The target is the mercuric resistance operon regulatory protein of Pseudomonadota, a mercury-sensing transcription regulator. The site combines a helical surface rich in alanine and leucine, flanked by charged residues, with a more polar region of helices and loops.

Target sequence: MSIPRTTSNPRTADLTIAGLARAGGVGVETIRYYQRRGLLPVPARAGAIRRYGPEEVRRLRFIRSAQGAGFTLEEIAELLALDAGEDRARARELARSRIDALEARIAELSAARDALVRLARACGASEAGPCPIIAAFEPE

The binder is a 65-residue minibinder with two helices joined by a loop, and it starts as: NERERRKLRRVLRSTQRSLKQDIRHFKNDYEGLPAADWGPDGERLLDRIRQGKAIIRLLKFELRQ

The predicted pose of the binder on its target:
């Protein structure tokens, strides 16, 4: 899967910041937040108004998609910089870290499922005393 | 059995570390965004944080038995 690149024609920088926000499905404050974090550029003005084009739309969508895969904004900034610099070793390292995190999450969810199975069996096997399912979640 | 209890203790520690990381991730990346723009990914991270807390309670309860 390719990271979005600016190989397409960049000639139509005709969106306002509100237009960019609509194209990316976010509010204007989110665009400004990504600009403050160094993920989106702040373009030069054309008069009083800054203009945005397809490159900025693709970049915004890339940021949102990578957040969906669990990358932090710092990691996304690295991915964007590596794409420009072709350092695949670092990109592979970041992906490995996300894979390891997903594996840990699977183990956590599996242990929770197994614990609930045991509690449900205990609740069904005895009517004496409080329900273990409820007891597990009561405050200390 | 003791083998299963060691496995549960390892997962408990892992879950505690993951929870700390998830909270830090949310604070660093989402707290500065309007809540309307957290999107499904920010909502999923919040759900993950809530779920991590619940898993920790459950595993601690199991280990006290």
């Amino acid at each position: 899967m390719s990271i979005p690149r600016t190989t397409s024609n960049p000639r139509t920088a005709d969106l306002t910041i509100a237009g960019l926000a609509r194209a990316g499905g976010v509010g204007v404050e989110t665009i400004r937040y990504y600009q403050r974090r160094g993920l989106l550029p702040v373009p030069a003005r054309a008069g009083a108004i800054r203009r945005y084009g397809p490159e900025e739309v693709r970049r915004l969508r890339f940021i949102r998609s990578a957040q969906g895969a669990g990358f932090t904004l710092e990691e996304i900034a690295e991915l964007l910089a590596l794409d420009a610099g072709e350092d695949r070793a670092r990109a592979r390292e970041l992906a490995r870290s996300r894979i390891d995190a997903l594996e840990a999450r699977i183990a956590e969810l599996s242990a929770a499922r197994d614990a609930l199975v045991r509690l449900a069996r205990a609740c069904g096997a005895s009517e004496a005393g409080p329900c273990p399912i409820i007891a597990a979640f009561e405050p200390e | 059995n003791e083998r299963e209890r060691r496995k549960l203790r390892r997962v408990l520690r892992s879950t505690q570390r993951s929870l700390k990381q998830d909270i830090r991730h949310f604070k660093n990346d989402y707290e500065g965004l309007p809540a309307a723009d957290w999107g499904p990914d920010g909502e999923r991270l919040l759900d993950r944080i809530r779920q991590g807390k619940a898993i920790i309670r459950l595993l601690k309860f199991e280990l006290r038995q």

All structures and binding outcomes here come from computation, not measurement. Each mutant is built on and compared with the reference, the best design so far. Changed residues belong to the binder, and the partners they contact belong to the target.

## Mutant 1: L8F, L58Y, F61V

Binder Leu8 grazes target Ala111 and Arg118, Leu58 rests on Ala112, Ala115, Leu116 and Leu119, and Phe61 covers Leu119, Ala135 and Ala136. The mutant is predicted to bind worse. Phe8 gains contact, but Tyr58 shifts toward Ala136 and Phe137, and Val61 loses Ala135, suggesting a poorer fit to the hydrophobic patch.

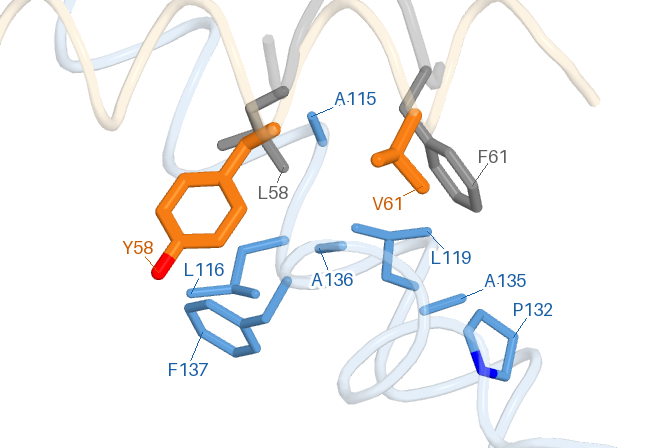
L58Y and F61V near target Leu116, Leu119 and Ala136, with old side chains gray, new ones orange and target residues blue. The close-ups each come from a single predicted structure, whose polar contacts are dashed; only those that persist from model to model count as bonds in the text.

## Mutant 2: D29E, G52R, F61R

Asp29, on the first helix, forms a salt bridge with target Arg37 and hydrogen-bonds to Tyr33 and the Leu73 backbone. Gly52 has no lasting partner, and Phe61 covers the hydrophobic patch. The prediction is essentially unchanged, and the reference stays. Glu29 keeps the bridge, Arg52 pairs with Glu108, and Arg61 retains only Ala136, so gains may offset losses.

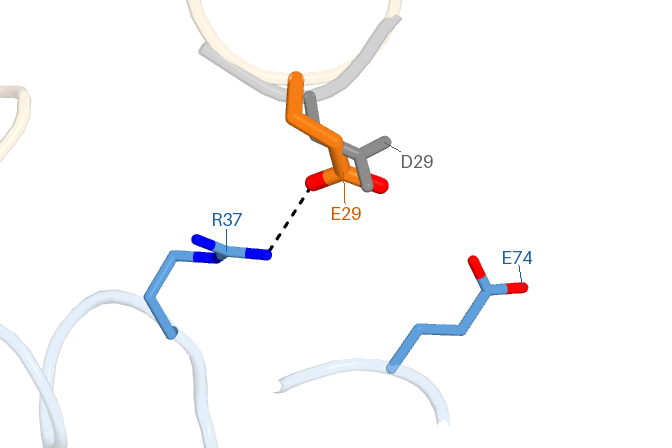
D29E beside target Arg37 and Glu74, with the old binder laid onto the new pose.

## Mutant 3: I55Y, E62F

On the second helix, Ile55 lies against target Ala112, while Glu62 touches Ala115 and pairs with Arg118. These changes are computed to be unfavorable. No reliable pose emerges, so crowding and a lost charge pair are only possible explanations.

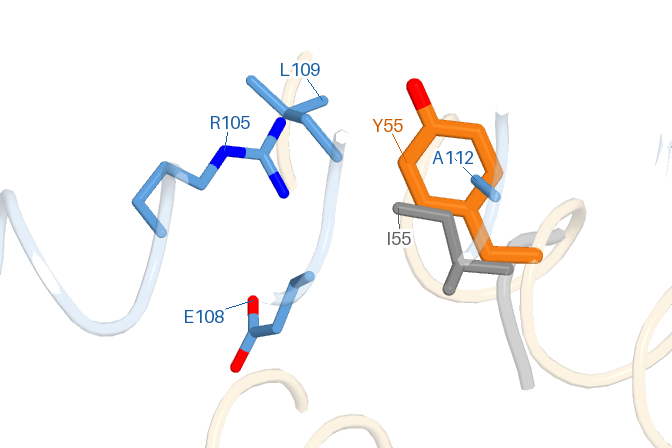
I55Y among target Arg105, Glu108, Leu109 and Ala112.

## Mutant 4: H25N, F61V

His25 leans on target Thr72, and Phe61 spans Leu119, Ala135 and Ala136. The modelled interface deteriorates. Asn25 hardly reaches Thr72, Val61 keeps only Ala136, and binder Asp29 loses its bridge to Arg37. Both replacements may be too small to fill their places.

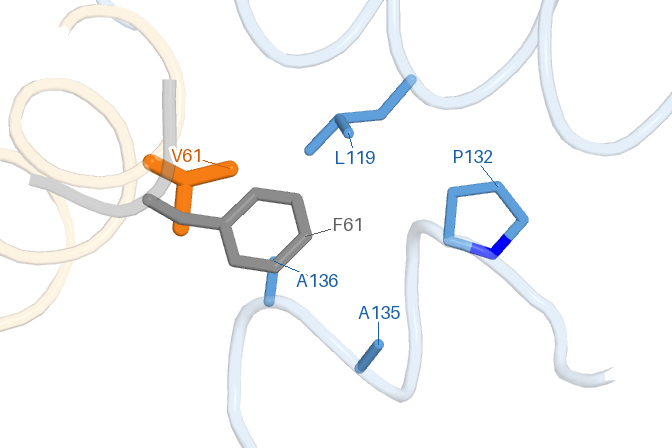
F61V facing target Leu119, Pro132, Ala135 and Ala136.

## Mutant 5: T15D, Y30L

On the first helix, Thr15 contacts target Glu108, and Tyr30 brushes Tyr33 and Gln67. This mutant comes out behind in the prediction. Its placement is uncertain, though an aspartate beside Glu108 could plausibly be repelled.

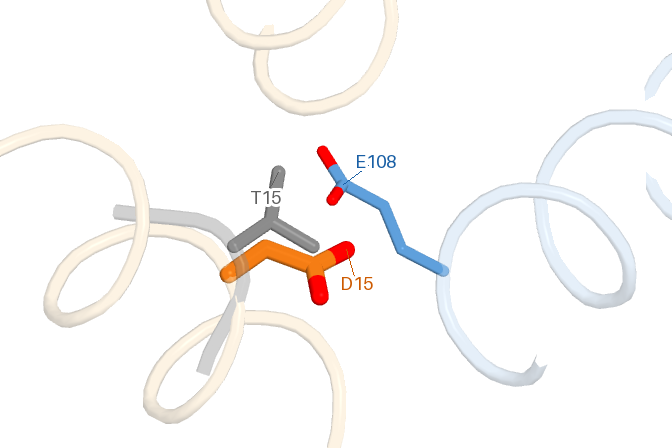
T15D next to target Glu108.

## Mutant 6: H25S, P34L

His25 sits against target Thr72, while Pro34 in the binder's loop skims Glu29 and Thr30. The pair is predicted to be damaging. Without a dependable pose, contacts cannot explain why.

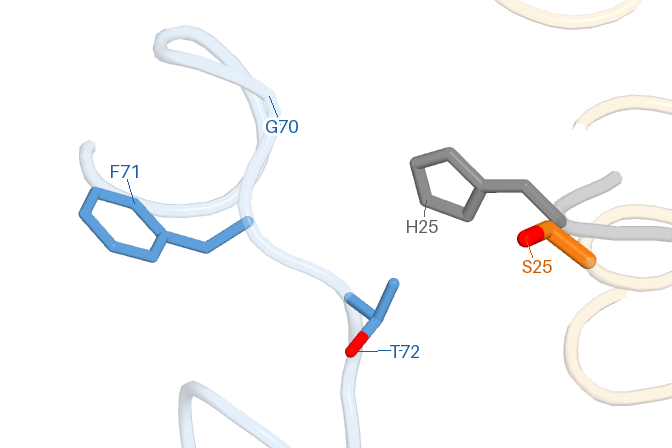
H25S beside target Gly70, Phe71 and Thr72.

## Mutant 7: D41P, R57K

Asp41, early in the second helix, lies on target Gln67 and Gly68, and Arg57 hydrogen-bonds to the Phe137 backbone. The modelled interface improves, making this the reference. Pro41 keeps the same partners, Lys57 adds packing against Phe137 and a bond to the Glu138 backbone, and binder Arg44 now bonds to the Gly68 backbone. Proline often suits the start of a helix, and lysine may fit the target's tail more closely.

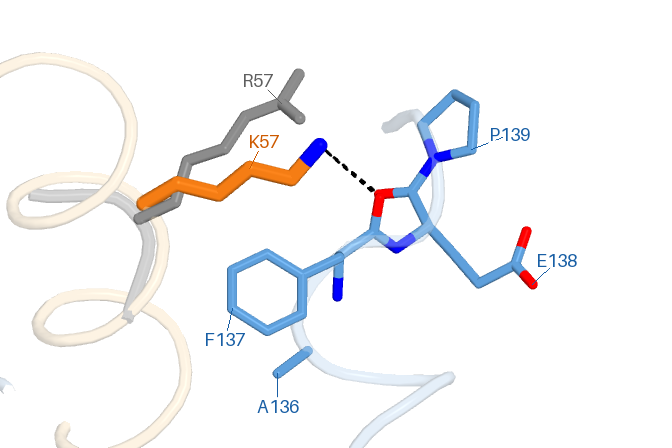
R57K alongside target Ala136, Phe137, Glu138 and Pro139.

## Mutant 8: P41D, F61R

Pro41 meets target Gln67 and Gly68, and Phe61 occupies the patch around Leu119. Predicted binding is worse. Asp41 bonds to the Gly68 backbone while binder Arg44 stops doing so, and Arg61 touches only Ala136. A charged side chain probably covers this nonpolar surface poorly, although the reversal at position 41 may also contribute.

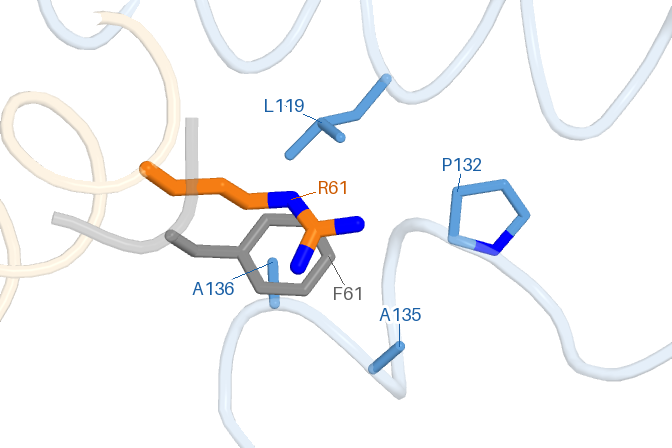
F61R near target Leu119, Pro132, Ala135 and Ala136.

## Mutant 9: E4P, E62K

Glu4 only grazes target Arg118, whereas Glu62 forms a salt bridge with it and touches Ala115. The combination is computed to be unfavorable. Pro4 has no stable contact, and Lys62 puts a positive charge beside Arg118, likely turning attraction into repulsion.

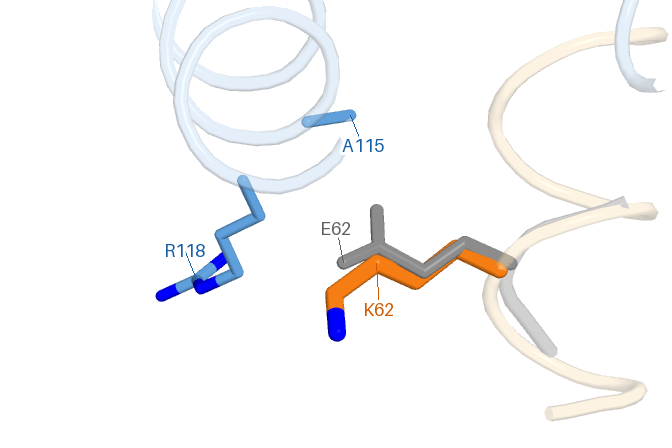
E62K with target Ala115 and Arg118.

## Mutant 10: V11I, Y30F

Val11 rests on target Glu108 and Ala111, and Tyr30 lightly touches Tyr33 and Gln67. The changes are predicted to be tolerated, with no clear gain, and are not kept. Ile11 has the same partners and Phe30 settles against Gln67, consistent with two conservative substitutions.

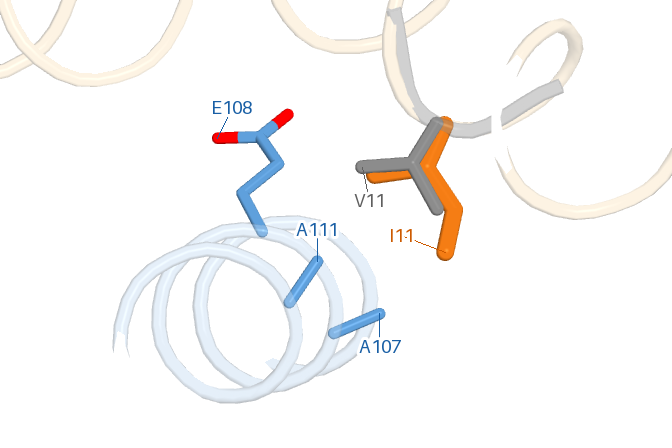
V11I opposite target Ala107, Glu108 and Ala111.

## Mutant 11: V11A, L59F

Val11 contacts target Glu108 and Ala111, while Leu59 only just reaches Ala111. This mutant comes out ahead in the prediction and becomes the reference. Ala11 largely withdraws, and Phe59 spreads across Ala111, Ala112 and Ala115. These small alanines probably offer a flat bed for the ring, and the smaller residue at binder position 11 may leave it room.

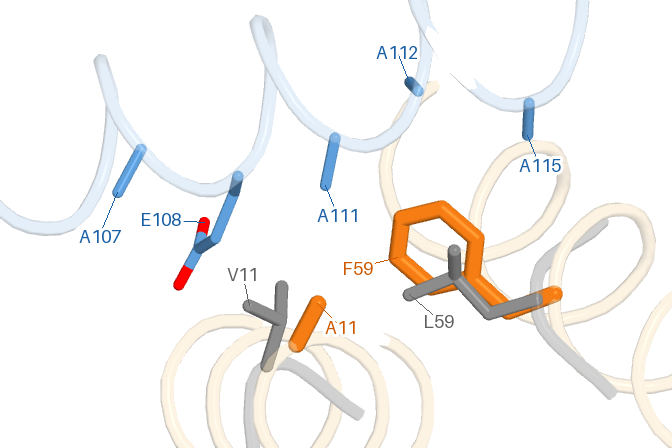
L59F and V11A around target Glu108, Ala111, Ala112 and Ala115.

## Mutant 12: D29Y, F61W

Asp29 engages target Tyr33, Arg37 and Leu73, and Phe61 covers Leu119, Ala135 and Ala136. The mutant is predicted to bind far worse. Tyr29 finds Glu74 but gives up the Arg37 salt bridge and the hydrogen bonds to Tyr33 and Leu73. Trp61 keeps the old partners, which points to position 29 as the likelier cause.

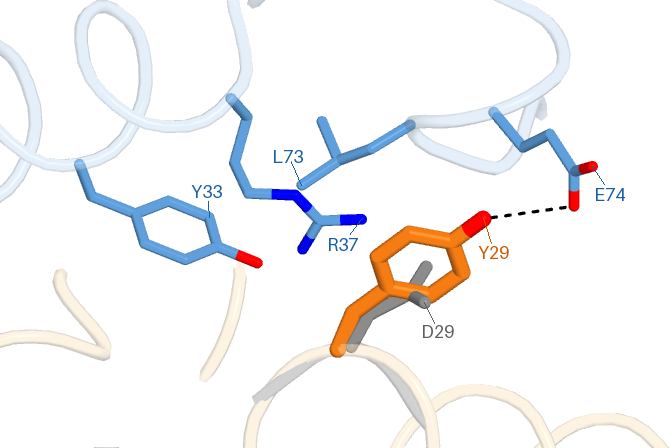
D29Y among target Tyr33, Arg37, Leu73 and Glu74, with the old binder superimposed on the new pose.

## Mutant 13: R48E, K57Y, F59V

Arg48 lies against the similarly charged target Arg105, Lys57 bonds to the backbone of Phe137 and Glu138, and Phe59 covers the alanine bed. Together the changes are predicted to be damaging. Glu48 scarcely meets Arg105, and Tyr57 bonds to the Ala136 backbone instead. Val59 merely grazes Ala111, and binder Leu58 loses much of its packing. Reduced hydrophobic contact may outweigh gains elsewhere, including a bridge from binder Asp22 to Arg105.

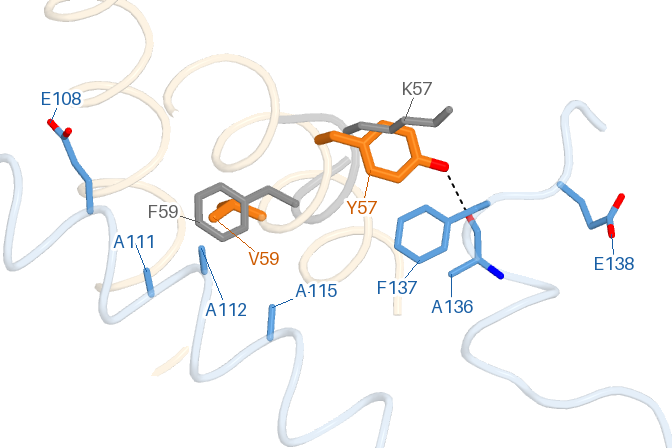
K57Y and F59V near target Ala111, Ala112, Ala136 and Phe137.

## Mutant 14: D29P, R48Q, F59V

Asp29 holds target Tyr33, Arg37 and Leu73, Arg48 adjoins Arg105, and Phe59 lies over the alanines. The modelled interface deteriorates sharply. Pro29 only brushes Tyr33, Gln48 hardly reaches Arg105, and Val59 has no lasting partner. Losing a polar anchor and a hydrophobic one together probably explains the drop, and proline may also distort the first helix.

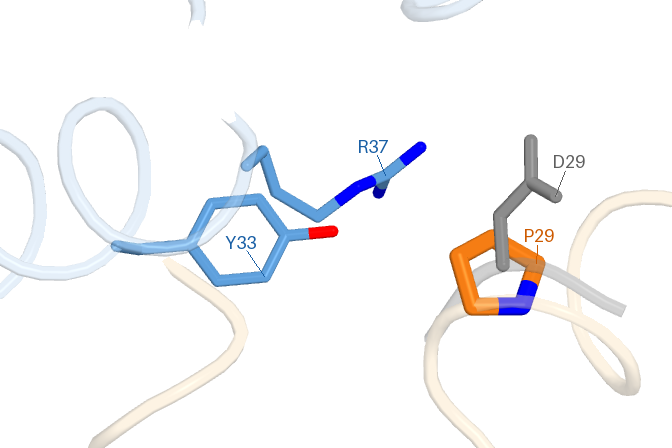
D29P beside target Tyr33 and Arg37, with the old binder overlaid on the new pose.

## Mutant 15: G32P, F61Y

Gly32 in the loop makes glancing contact with target Tyr33 and Arg36, and Phe61 sits on Leu119, Ala135 and Ala136. The pair is predicted to be advantageous and is carried forward. Pro32 presses against Tyr33, Tyr61 preserves the ring's contacts, and binder Tyr30 settles on Gln67, although binder Asp29 loses its bond to Tyr33. Proline may both stiffen the loop and give Tyr33 a nonpolar surface to meet.

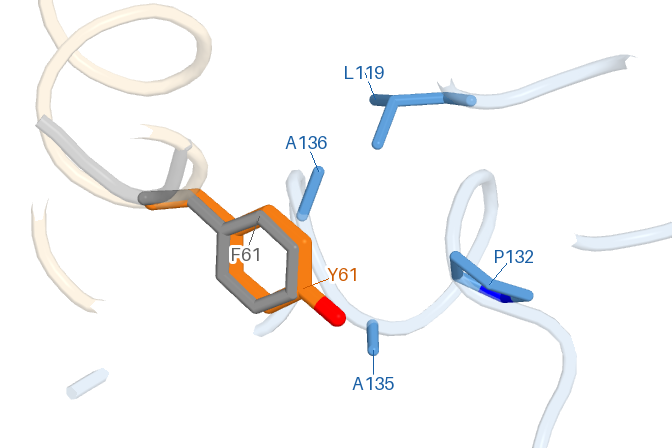
F61Y over target Leu119, Pro132, Ala135 and Ala136.

## Mutant 16: P41Y, K57V

Pro41 touches target Gln67 and Gly68, while Lys57 bonds to the backbone of Phe137 and Glu138. The prediction comes out about level, so the reference stands. Tyr41 lies on Gly68 and Gly70, Val57 keeps only packing against Phe137, and binder Arg44 loses its bond to Gly68. New packing may compensate for the missing hydrogen bonds.

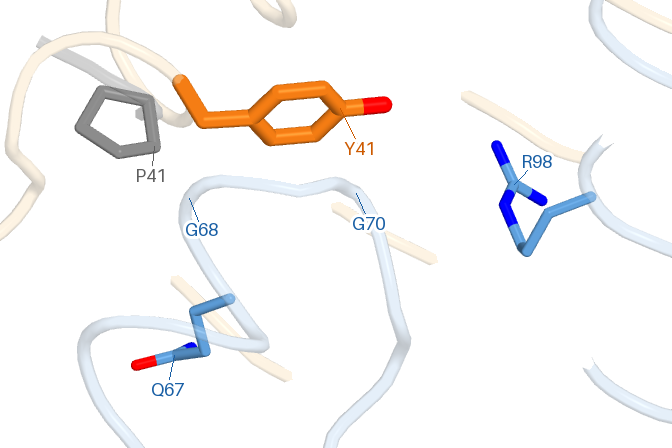
P41Y near target Gln67, Gly68, Gly70 and Arg98.

## Mutant 17: K57I, F59I

Lys57 engages target Phe137 and Glu138, and Phe59 covers Ala111, Ala112 and Ala115. The mutant falls behind in the prediction. Ile57 touches Phe137 without hydrogen bonds, Ile59 just skims Ala111, and binder Leu58 loses Ala115 and Leu119. Since mutant 16 tolerates a similar loss at position 57, the missing ring is the likelier cause.

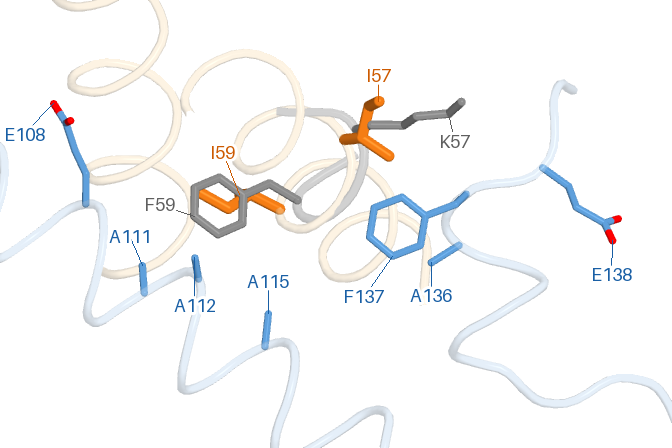
K57I and F59I with target Ala111, Ala115, Phe137 and Glu138.

## Mutant 18: Y61F, R64Y

Tyr61 rests on target Leu119, Ala135 and Ala136, and binder Arg64 has marginal contact with Glu140. Predicted binding is about the same, and neither change is kept. Phe61 retains those partners, while Tyr64 has no steady one. The hydroxyl at position 61 therefore seems dispensable, hinting that Pro32 matters more in mutant 15.

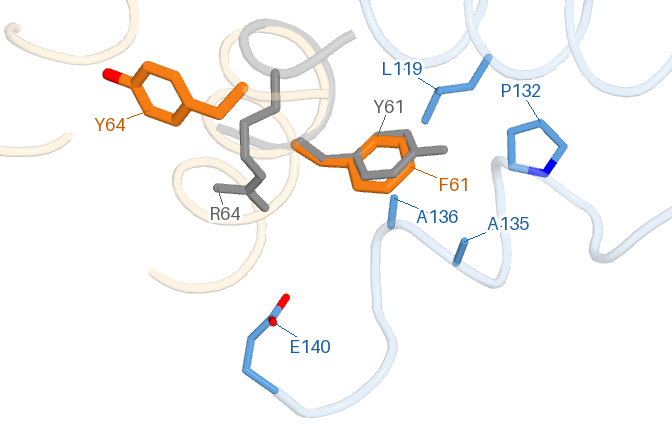
Y61F and R64Y near target Leu119, Ala135, Ala136 and Glu140.

## Mutant 19: T15V, H25Q, R48Q

Thr15 contacts target Glu108, His25 leans on Thr72, and Arg48 sits close to Arg105. The set is computed to be favorable and enters the reference. All three new residues keep those partners, Gln25 adds a hydrogen bond to the Gly70 backbone, and binder Asp29 gains contact with Thr72. The added bond and relief of repulsion near Arg105 are plausible reasons, but their effects are not separated.

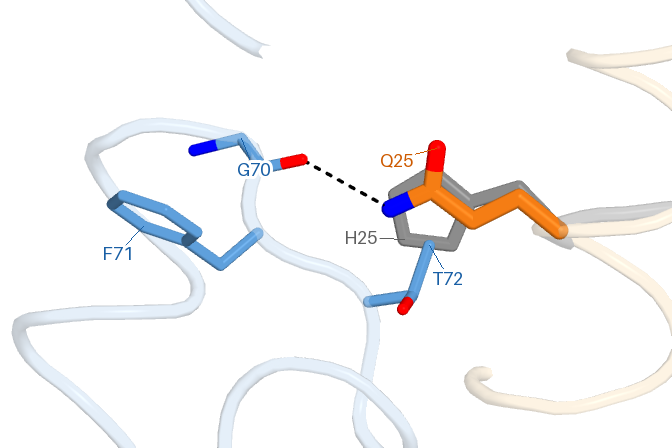
H25Q alongside target Gly70, Phe71 and Thr72.

## The resulting design

Mutant 19 is the best design overall and is predicted to bind far better than the start, with a confidently modelled interface. It carries V11A, T15V, H25Q, G32P, D41P, R48Q, R57K, L59F and F61Y.

Final sequence: NERERRKLRRALRSVQRSLKQDIRQFKNDYEPLPAADWGPPGERLLDQIRQGKAIIKLFKYELRQ

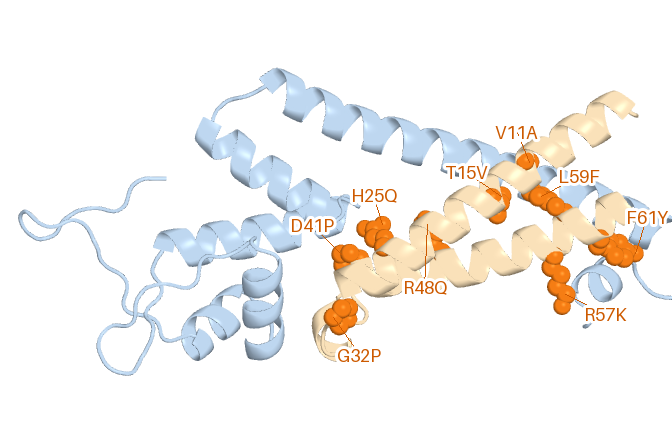
The whole final complex, with the target pale blue, the binder pale orange and side chains that differ from the start as orange spheres.

## What this target wants

Every mutant combines changes, so preferences at single positions are inferences. On the binder's second helix, the predictions favor a hydrophobic core: Leu58 against target Leu116 and Leu119, Phe59 over the alanines, and phenylalanine or tyrosine at 61 by Ala135 and Ala136. Beside it, they favor an acidic residue at 62 facing Arg118.

In the polar region, they favor an acidic side chain at binder position 29 to pair with target Arg37. Prolines at 32 and 41, glutamines at 25 and 48, and lysine at 57 all accompany predicted gains, though 41 and 57 accept alternatives. Binder Asp37 hydrogen-bonds to target Gly27, Thr30 and Arg64, but its importance is untested.

The predictions argue against tyrosine or proline at binder position 29, valine or isoleucine at 59, and valine at 61. They also disfavor mutants that shorten the side chain at 25 or introduce a like charge at 15 or 62, opposite target Glu108 and Arg118.